# Designing an antibody Fv against a Porphyromonas YwqK family antitoxin

The target is a toxin-antitoxin system YwqK family antitoxin from Porphyromonas.

Target sequence (residues unprefixed): MCLISFGEDRPSPTGVYESRYPDGTLRERCAYKDYKWEGLFERWHPNGQLSERCFYRGGLLDGLSEWWLDNGQISIRRTYKRGKLDGLYEEWYDNGQLKFRVECRCGRPHGLFQEWYDTGELKSSVMCNNGEIEKQWRQ

Starting Fv (heavy chain H:, light chain L:, each numbered sequentially): VH: EVQLVESGGGLVKPGGSLRLSCAASGYTFSRYDIHWVRQAPGKGLEWIGYIETFFPFTHYNEKFKTRFTISVDKAKNSAYLQMNSLRAEDTAVYYCTRDKHQPFPLEYWGQGTLVTVSS VL: DIQMTQSPSSLSASVGDRVTITCRASEDIGLELAWYQQKPGKVPKLLIYDGFLKSTGVPSRFSGTGSGTDYTLTISSLQPEDVATYFCQQQSNFDFTFGQGTKLEIK

Folding the sequences together gives this model.
């Protein structure tokens, strides 16, 4: 997710934003159109490994957003539609085990929500309905 | 065990300067960001800014950008808050906190150091 | 900057009550919201992140809900140790703005 204020670059209406570490290696890169982020946003760790990949359409997150640790291990995966969480949202422990998986719709938990311990053992498994955990449903 | 310990607080006159320190231990310092947050007595929390510790890249709340500077010394596993042109309204407890590259929340907090700006 | 407005500013409730605290953002923050608890004389402690995910060791009576601009922290059955000031914080932009806080007391 690009958190840099667009006005800091003073760019033309359409172009490519880049930032670099002092050693010259690429830190961030994103295209923009009509002063809005558009297309692929990428960020790298100082060691050159990809740290983040997101997709923008008209300045809004739209599609897959992924974050990685500096060793290339996936850390977070989110699915966006028109700037809102819509699809799977997953996070992993540093040891590579899945921490949670939750289905989202219109920016809210909606569907299966599962959590695990860092041992891989299931911690909870519940159904969410429009942001709320469903009561008493067992089967 | 993750620990953050602030120091360097004290009494300073308006217009003065003060440098706060945050000593980190119990984790690999360069893998996580350090934030500074303050709390005036009896008031709420106010985010000051953060620094990426692997390679010092800073981000500030616009309110403080001209007077406050965040820095790191990786060899000492430490972050610093340089505060200049201090005013009475800067009187607060100052916390350092740890995050792991956006969007992770402020998970670990130090105990804070009090800065008093008074004539 | 994204402005964060909490309500109420303070409240008193009885042990066993269901308590709700709300936080409104000046723009859509997409679940990029955390809740913190600060007990009297203590440092803030993370309770909830991403609007609904509990931090380690947080009692089951705490829950977070919401989306877009409106978020709620709920304590299903208030306990004496829950006396604290509660803060929301947005993490959608690099300004990390806090709400002004909600002071919770026992009647």
């Amino acid at each position: 997710m690009c958190l840099i204020s667009f006005g800091e670059d003073r760019p033309s209406p359409t172009g490519v934003y880049e930032s670099r570490y002092p050693d010259g290696t690429l830190r961030e890169r994103c295209a923009y159109k009509d002063y809005k982020w558009e297309g692929l946003f990428e960020r790298w760790h100082p060691n050159g490994q990809l740290s983040e990949r997101c997709f923008y359409r008209g300045g809004l997150l739209d599609g897959l957003s992924e974050w990685w640790l500096d060793n290339g291990q996936i850390s977070i995966r989110r699915t966006y539609k028109r700037g809102k969480l819509d699809g799977l949202y997953e996070e992993w422990y540093d040891n590579g085990q899945l921490k949670f998986r939750v289905e989202c719709r219109c920016g809210r938990p909606h569907g299966l929500f599962q959590e695990w311990y860092d041992t891989g053992e299931l911690k909870s498994s519940v159904m969410c309905n429009n942001g709320e955990i469903e009561k008493q449903w067992r089967q | 065990e993750v620990q953050l310990v602030e120091s360097g607080g004290g009494l300073v006159k308006p217009g003065g300067s003060l440098r706060l320190s945050c000593a980190a231990s119990g984790y690999t310092f360069s893998r996580y960001d350090i934030h500074w947050v303050r709390q005036a007595p009896g008031k709420g929390l106010e985010w000051i800014g953060y620094i990426e510790t692997f390679f010092p890249f800073t981000h500030y709340n616009e309110k403080f950008k001209t007077r406050f500077t965040i820095s790191v010394d990786k060899a000492k596993n430490s972050a610093y808050l340089q505060m200049n042109s201090l005013r009475a309204e800067d009187t607060a407890v100052y916390y350092c906190t740890r995050d792991k590259h956006q969007p992770f929340p402020l998970e670990y907090w130090g105990q804070g150091t009090l800065v008093t700006v008074s004539s | 900057d994204i402005q964060m407005t909490q309500s109420p500013s303070s409240l008193s409730a009885s042990v066993g009550d269901r308590v709700t605290i709300t936080c409104r953002a000046s723009e859509d923050i997409g679940l990029e919201l955390a809740w913190y608890q600060q007990k009297p004389g203590k440092v803030p402690k993370l309770l909830i992140y991403d609007g609904f995910l509990k931090s380690t060791g947080v009692p089951s009576r705490f829950s977070g809900t919401g989306s877009g601009t409106d978020y709620t922290l709920t304590i299903s059955s208030l306990q004496p140790e829950d006396v604290a000031t509660y803060f929301c914080q947005q993490q959608s932009n690099f300004d990390f703005t806090f709400g002004q806080g909600t002071k919770l007391e026992i009647k």

All structures and outcomes here are computational predictions about the interface, not measurements.

## Round 1

What does H:F54->Y/H:F55->Y/L:N93->S do to the starting design? In CDR-H2, H:F54 rests on P46 and H:F55 on Y21, P22 and P46, while L:N93 has no stable partner.

The predicted effect is positive, and this becomes the current lead. Both tyrosines keep the ring contacts, and H:Y55 adds a hydrogen bond to D23. That bond may explain the gain, though the substitutions are not tested separately.

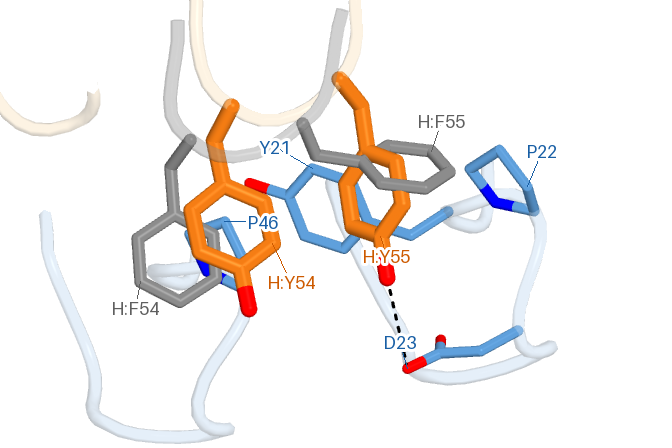
H:F55->Y and H:F54->Y beside Y21, P22, D23 and P46, with old side chains gray, new ones orange and target residues blue. Each close-up shows one of several predicted models, with close polar atoms joined by dashes; the discussion ignores those that don't recur across predictions.

## Round 2

How does H:Y54->R/H:F57->H fare? H:Y54 lies against P46, and H:F57 against Y21 and R27.

The pair is predicted to be severely damaging and is dropped. No reliable binding arrangement emerges, so any reason is tentative: polar side chains may suit this ring-rich patch poorly.

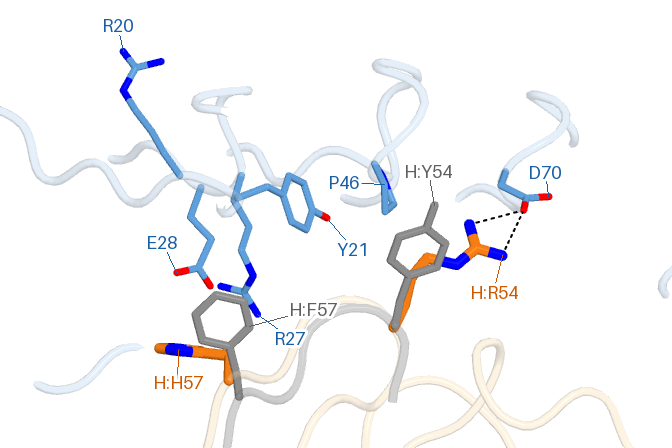
H:F57->H and H:Y54->R with Y21, R27 and P46.

## Round 3

What follows from L:Y49->S? This framework tyrosine forms a hydrogen bond with E91.

The variant underperforms in silico, so tyrosine stays. Serine also has a hydroxyl but is probably too short to reach E91. New contacts from L:L31 to L85 and L:F52 to Y89 do not compensate.

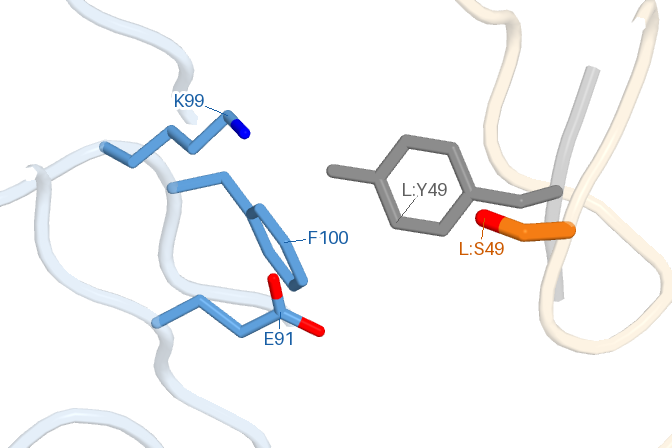
L:Y49->S with E91, K99 and F100.

## Round 4

What happens with H:P103->R? This CDR-H3 proline sits against the target's L3.

The substitution is predicted to be advantageous and joins the lead. The contacts do not readily explain why: the arginine approaches the like-charged R43, and H:E52 loses its salt bridge to R43, although L:L31 gains contact with L85.

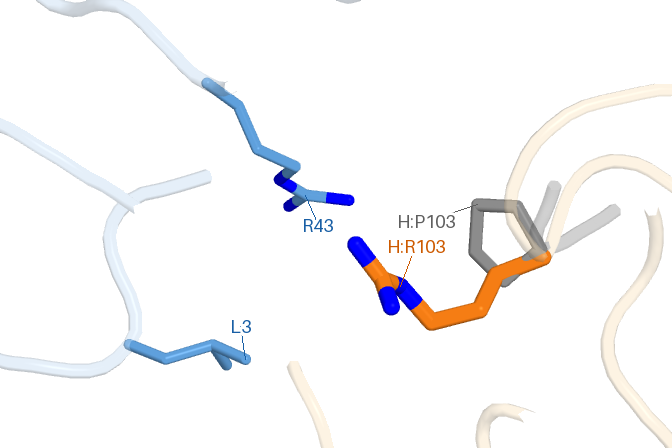
H:P103->R with the target's L3 and R43.

## Round 5

How does the complex respond to H:R31->H/H:Y50->H/L:S93->D? H:R31, in CDR-H1, forms a salt bridge with D70, while H:Y50 and L:S93 only graze the target's L3 and M1, respectively.

The set is predicted to destabilize the complex and is discarded. H:H31 offers D70 only a hydrogen bond, the other new residues find no partner, and the binder shifts, taking H:Y55 off P46. Losing the charge pair plausibly contributes, since histidine is mostly neutral.

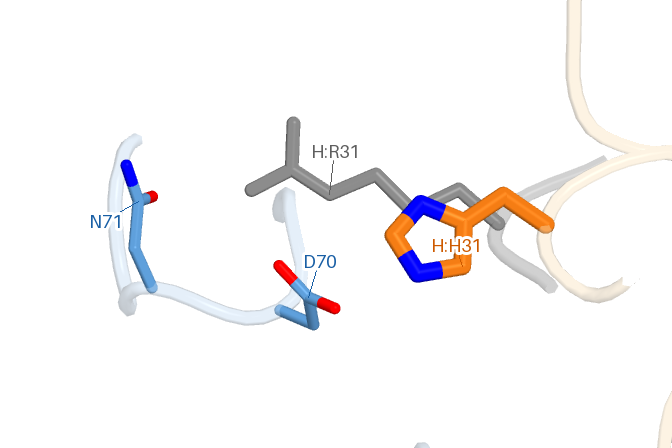
H:R31->H with D70 and N71.

## Round 6

What comes of H:Y32->F/H:Y54->L/L:D50->G? H:Y32 brushes D94 and H:Y54 meets P46. L:D50, in CDR-L2, pairs with R78 and both rests against and hydrogen-bonds to Y89.

Together they are predicted to be harmful, and the lead stands. H:L54 still reaches P46, but H:F32 and L:G50 make no lasting contact. The binder moves, and H:Y55 loses its bond to D23. Removing the aspartate's carboxylate is a likely cost.

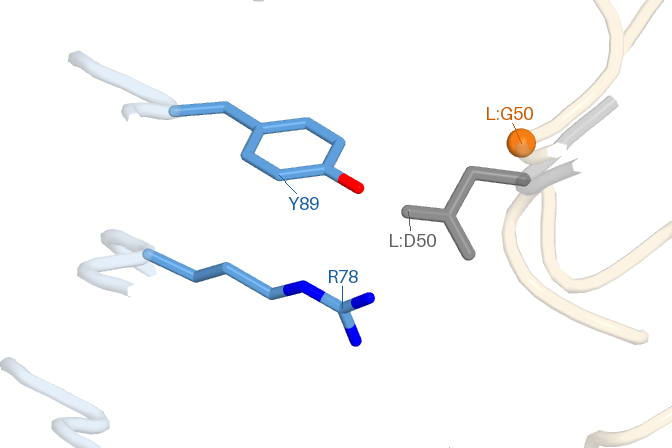
L:D50->G with R78 and Y89.

## Round 7

Where does L:L53->N/L:S92->R take the design? L:L53 nestles among Y89, F100 and F113, whereas L:S92 skims M1.

The predicted effect is negative, so neither is kept. L:N53 retains only F100, L:R92 just grazes G83, and the L:E32 salt bridge to R78 disappears. A polar amide probably fills this aromatic patch less well than leucine.

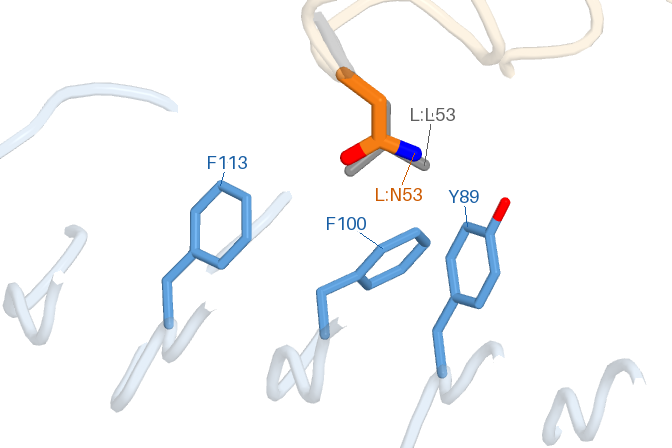
L:L53->N with Y89, F100 and F113.

## Round 8

What is the effect of L:L31->I/L:S92->F? L:L31, in CDR-L1, leans on L85, and L:S92, in CDR-L3, is marginally in touch with M1.

This pair outperforms in silico and becomes the current lead. L:I31 spans L85 and Y89, while L:F92 settles against M1. Either or both may help by covering more nonpolar surface.

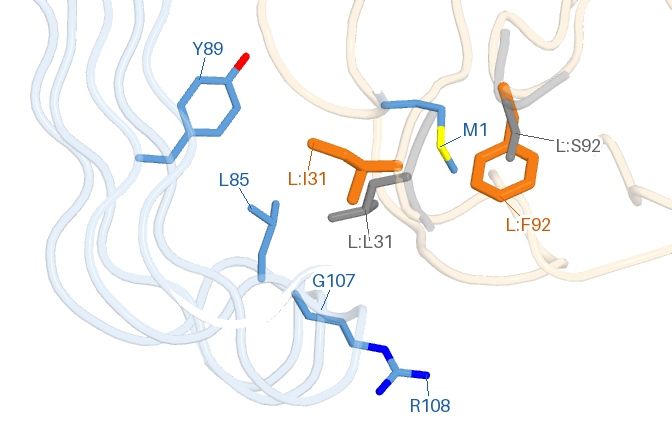
L:L31->I and L:S92->F with M1, L85 and Y89.

## Round 9

How does H:Y55->V/L:F52->L play out? H:Y55 covers Y21, P22 and P46, and L:F52 covers V102, P109 and F113.

The pair is predicted to destabilize the complex greatly and is set aside. H:V55 loses P46, L:L52 keeps only P109, and the binder repositions. Both replacements are hydrophobic, which suggests that ring size and shape matter in at least one site.

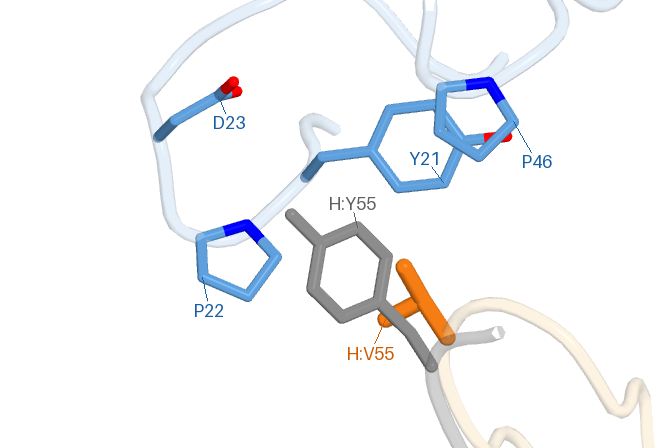
H:Y55->V with Y21, P22, D23 and P46.

## Round 10

What does H:R31->K/H:F57->L/H:H101->P/H:Q102->H bring? H:R31 pairs with D70, and H:F57 contacts Y21, P22 and R27. In CDR-H3, H:H101 meets I76 and E91, and H:Q102 meets W67.

The combination is predicted to be helpful, and all of it carries forward. H:K31 preserves the salt bridge, while H:L57 and H:P101 only brush R27 and I76, respectively. H:H102 keeps W67 and adds a hydrogen bond to the W68 backbone, and H:R103 moves onto I76. A better-seated CDR-H3 may outweigh the lost contacts, but no substitution can be credited alone.

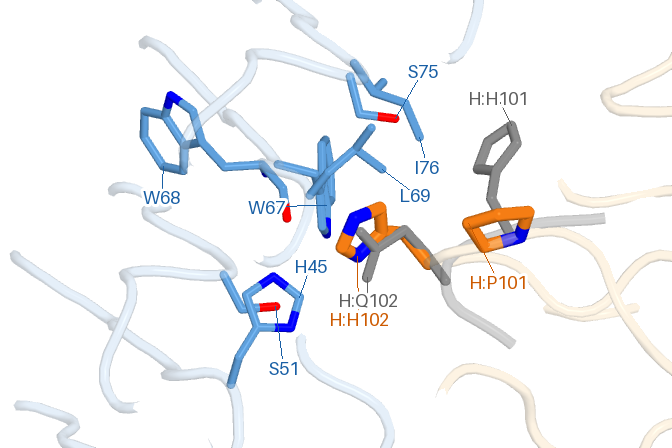
H:Q102->H and H:H101->P with W67, W68 and I76.

## Round 11

What results from H:E52->R/L:D50->E/L:F92->I/L:F94->R? H:E52 forms a salt bridge with R27, and L:D50 engages R78 and Y89. L:F92 now only skims M1, and L:F94 rests on the target's L3.

The predicted effect is strongly negative, and the lead is unchanged. L:E50 keeps the aspartate's contacts, L:I92 grazes I4 and L:R94 meets F6. H:R52, however, gives up R27 and sits near the positive R43, while the binder shifts and H:Y55 leaves D23 and P46. The charge reversal is a plausible cause.

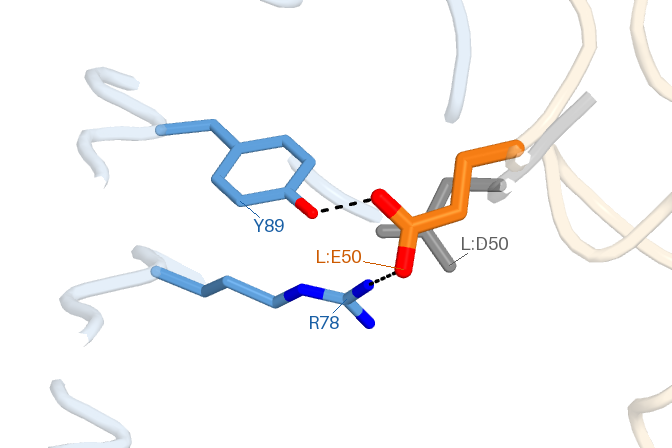
L:D50->E with R78 and Y89.

## Round 12

What does H:P105->A change? This CDR-H3 proline has no consistent target contact.

It is predicted to be tolerated, with no clear gain, so proline remains. Alanine also finds no partner, which probably explains the indifference, although L:D50 no longer rests against Y89.

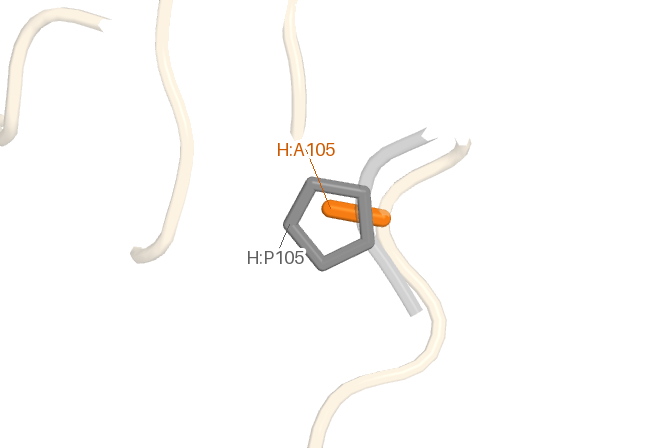
H:P105->A, with no target residue close enough to draw.

## Round 13

How does H:Y54->T/H:Y55->K/L:E32->G/L:Y49->E compare with the lead? H:Y54 touches P46, and H:Y55 spans Y21, P22 and P46 while bonding to D23. L:E32 pairs with R78, and L:Y49 bonds to E91.

It underperforms in silico and is not adopted. H:T54 keeps P46, and H:K55 forms a salt bridge with D23 and hydrogen bonds to T25 and the P46 backbone. Yet L:G32 and L:E49 both lose their partners, which may outweigh the lysine's new bonds.

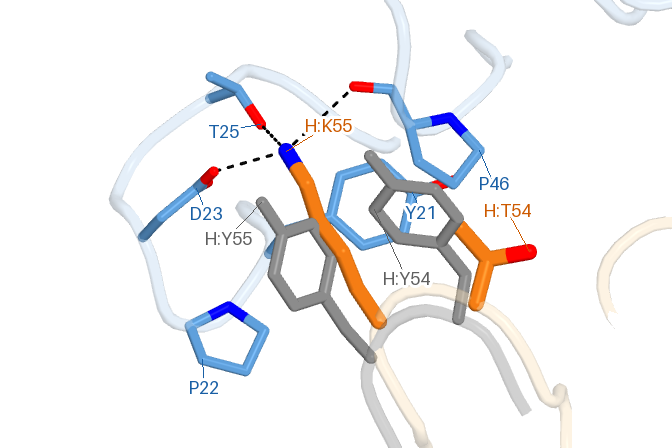
H:Y55->K and H:Y54->T with Y21, D23, T25 and P46.

## Round 14

What about H:D99->G/L:E32->D? H:D99, in CDR-H3, has no stable target partner, while L:E32, in CDR-L1, forms a salt bridge with R78.

The pair is predicted to be damaging and is left behind. L:D32 keeps the bridge and H:G99 remains out of contact, but H:H102 loses its bond to W68. Glycine may loosen the loop, though the shorter acid could also contribute.

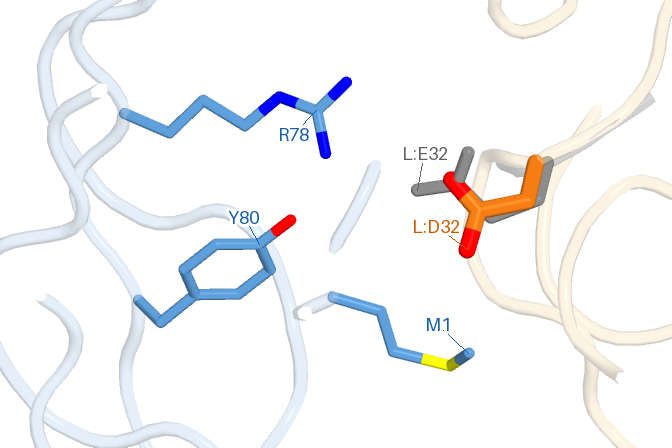
L:E32->D with M1, R78 and Y80.

## Round 15

What does H:Y55->N/L:D50->K do? H:Y55 engages Y21, P22, D23 and P46, and L:D50 holds R78 and Y89.

These substitutions are predicted to be very harmful, and the lead stays. H:N55 retains only Y21 and P22, while L:K50 puts a positive charge beside R78. The binder shifts, and H:H102 loses W68. Repulsion and the missing ring probably both count.

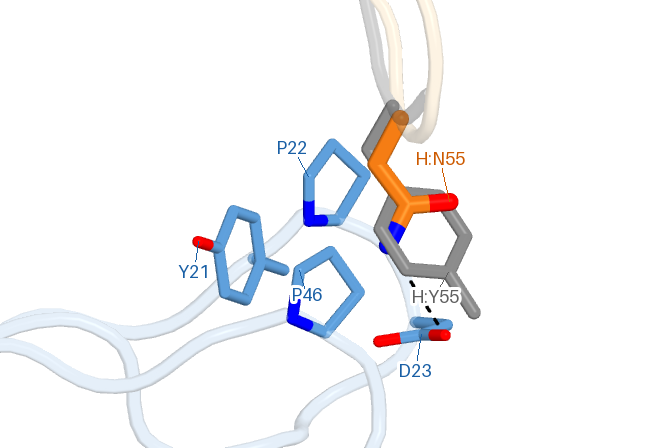
H:Y55->N with Y21, P22, D23 and P46.

## Round 16

What follows from L:G51->T/L:F94->Y/L:F96->L? Of these residues, only L:F94 has a consistent partner, the target's L3.

The set is predicted to be harmless but no real improvement, so it is not carried forward. L:Y94 rests on F6 instead, and L:T51 and L:L96 stay out of contact. H:H102 loses its W68 bond here too, so that bond alone seems not to be decisive.

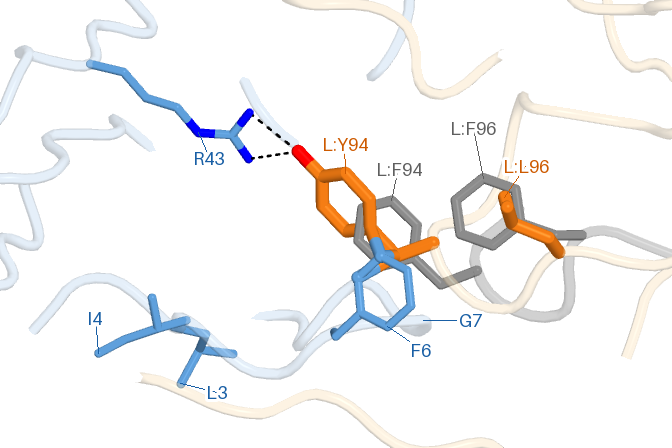
L:F94->Y and L:F96->L with the target's L3, I4 and F6.

## Round 17

How does H:E52->Q/H:H59->Q/L:Y49->R/L:F94->L fare? H:E52 pairs with R27, H:H59 has no stable partner, L:Y49 bonds to E91, and L:F94 lies on the target's L3.

The predicted effect is negative, and the lead holds. H:Q52 merely brushes R27, H:Q59 stays out of contact, and L:L94 keeps its predecessor's partner. L:R49 forms a salt bridge with E91 but sits near the positive K99. That repulsion and the lost R27 bridge may both contribute.

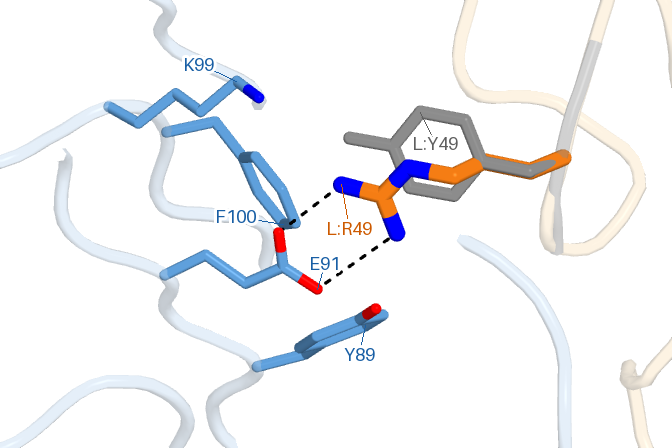
L:Y49->R with Y89, E91, K99 and F100.

## What this target wants from a binder

The best design comes from round 10 and includes the substitutions from rounds 1, 4 and 8. It far outperforms the starting Fv in silico, and its interface is confidently predicted.

Its sequence: VH: EVQLVESGGGLVKPGGSLRLSCAASGYTFSKYDIHWVRQAPGKGLEWIGYIETYYPLTHYNEKFKTRFTISVDKAKNSAYLQMNSLRAEDTAVYYCTRDKPHRFPLEYWGQGTLVTVSS VL: DIQMTQSPSSLSASVGDRVTITCRASEDIGIELAWYQQKPGKVPKLLIYDGFLKSTGVPSRFSGTGSGTDYTLTISSLQPEDVATYFCQQQFSFDFTFGQGTKLEIK

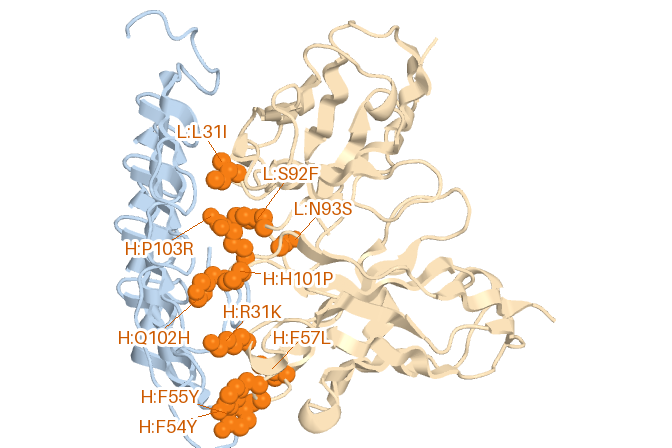
The whole final complex, with the target pale blue, the binder pale orange and side chains that differ from the start as orange spheres.

Because most substitutions come in groups, many individual preferences are inferences. On the heavy chain, the predictions favor a positive residue at H:31 for D70, glutamate at H:52 for R27, and aromatic rings at H:54 and H:55 over the Y21, P22 and P46 patch, with H:Y55 also bonding to D23. In CDR-H3 they favor H:H102 against W67 and W68, and arginine over proline at H:103. In the final model, that arginine lies on I76, hydrogen-bonds to Y89 and pairs with E91, despite being near R78.

On the light chain, the predictions favor acids at L:32 and L:50 around R78, and tyrosine at framework position L:49 to reach E91. Nonpolar side chains suit the neighboring surface: L:I31 on L85 and Y89, and L:F52 and L:L53 across Y89, F100, V102, P109 and F113. L:D28 pairs with K84 and L:S67 bonds to R108, but neither is varied. H:105, L:51, L:94 and L:96 appear to accept modest changes.

The predictions argue against removing or reversing the acids that face R27 and R78, shrinking the rings at H:55 and L:52, shortening L:Y49, and making L:53 polar. They also caution that a new salt bridge may not compensate for contacts lost elsewhere.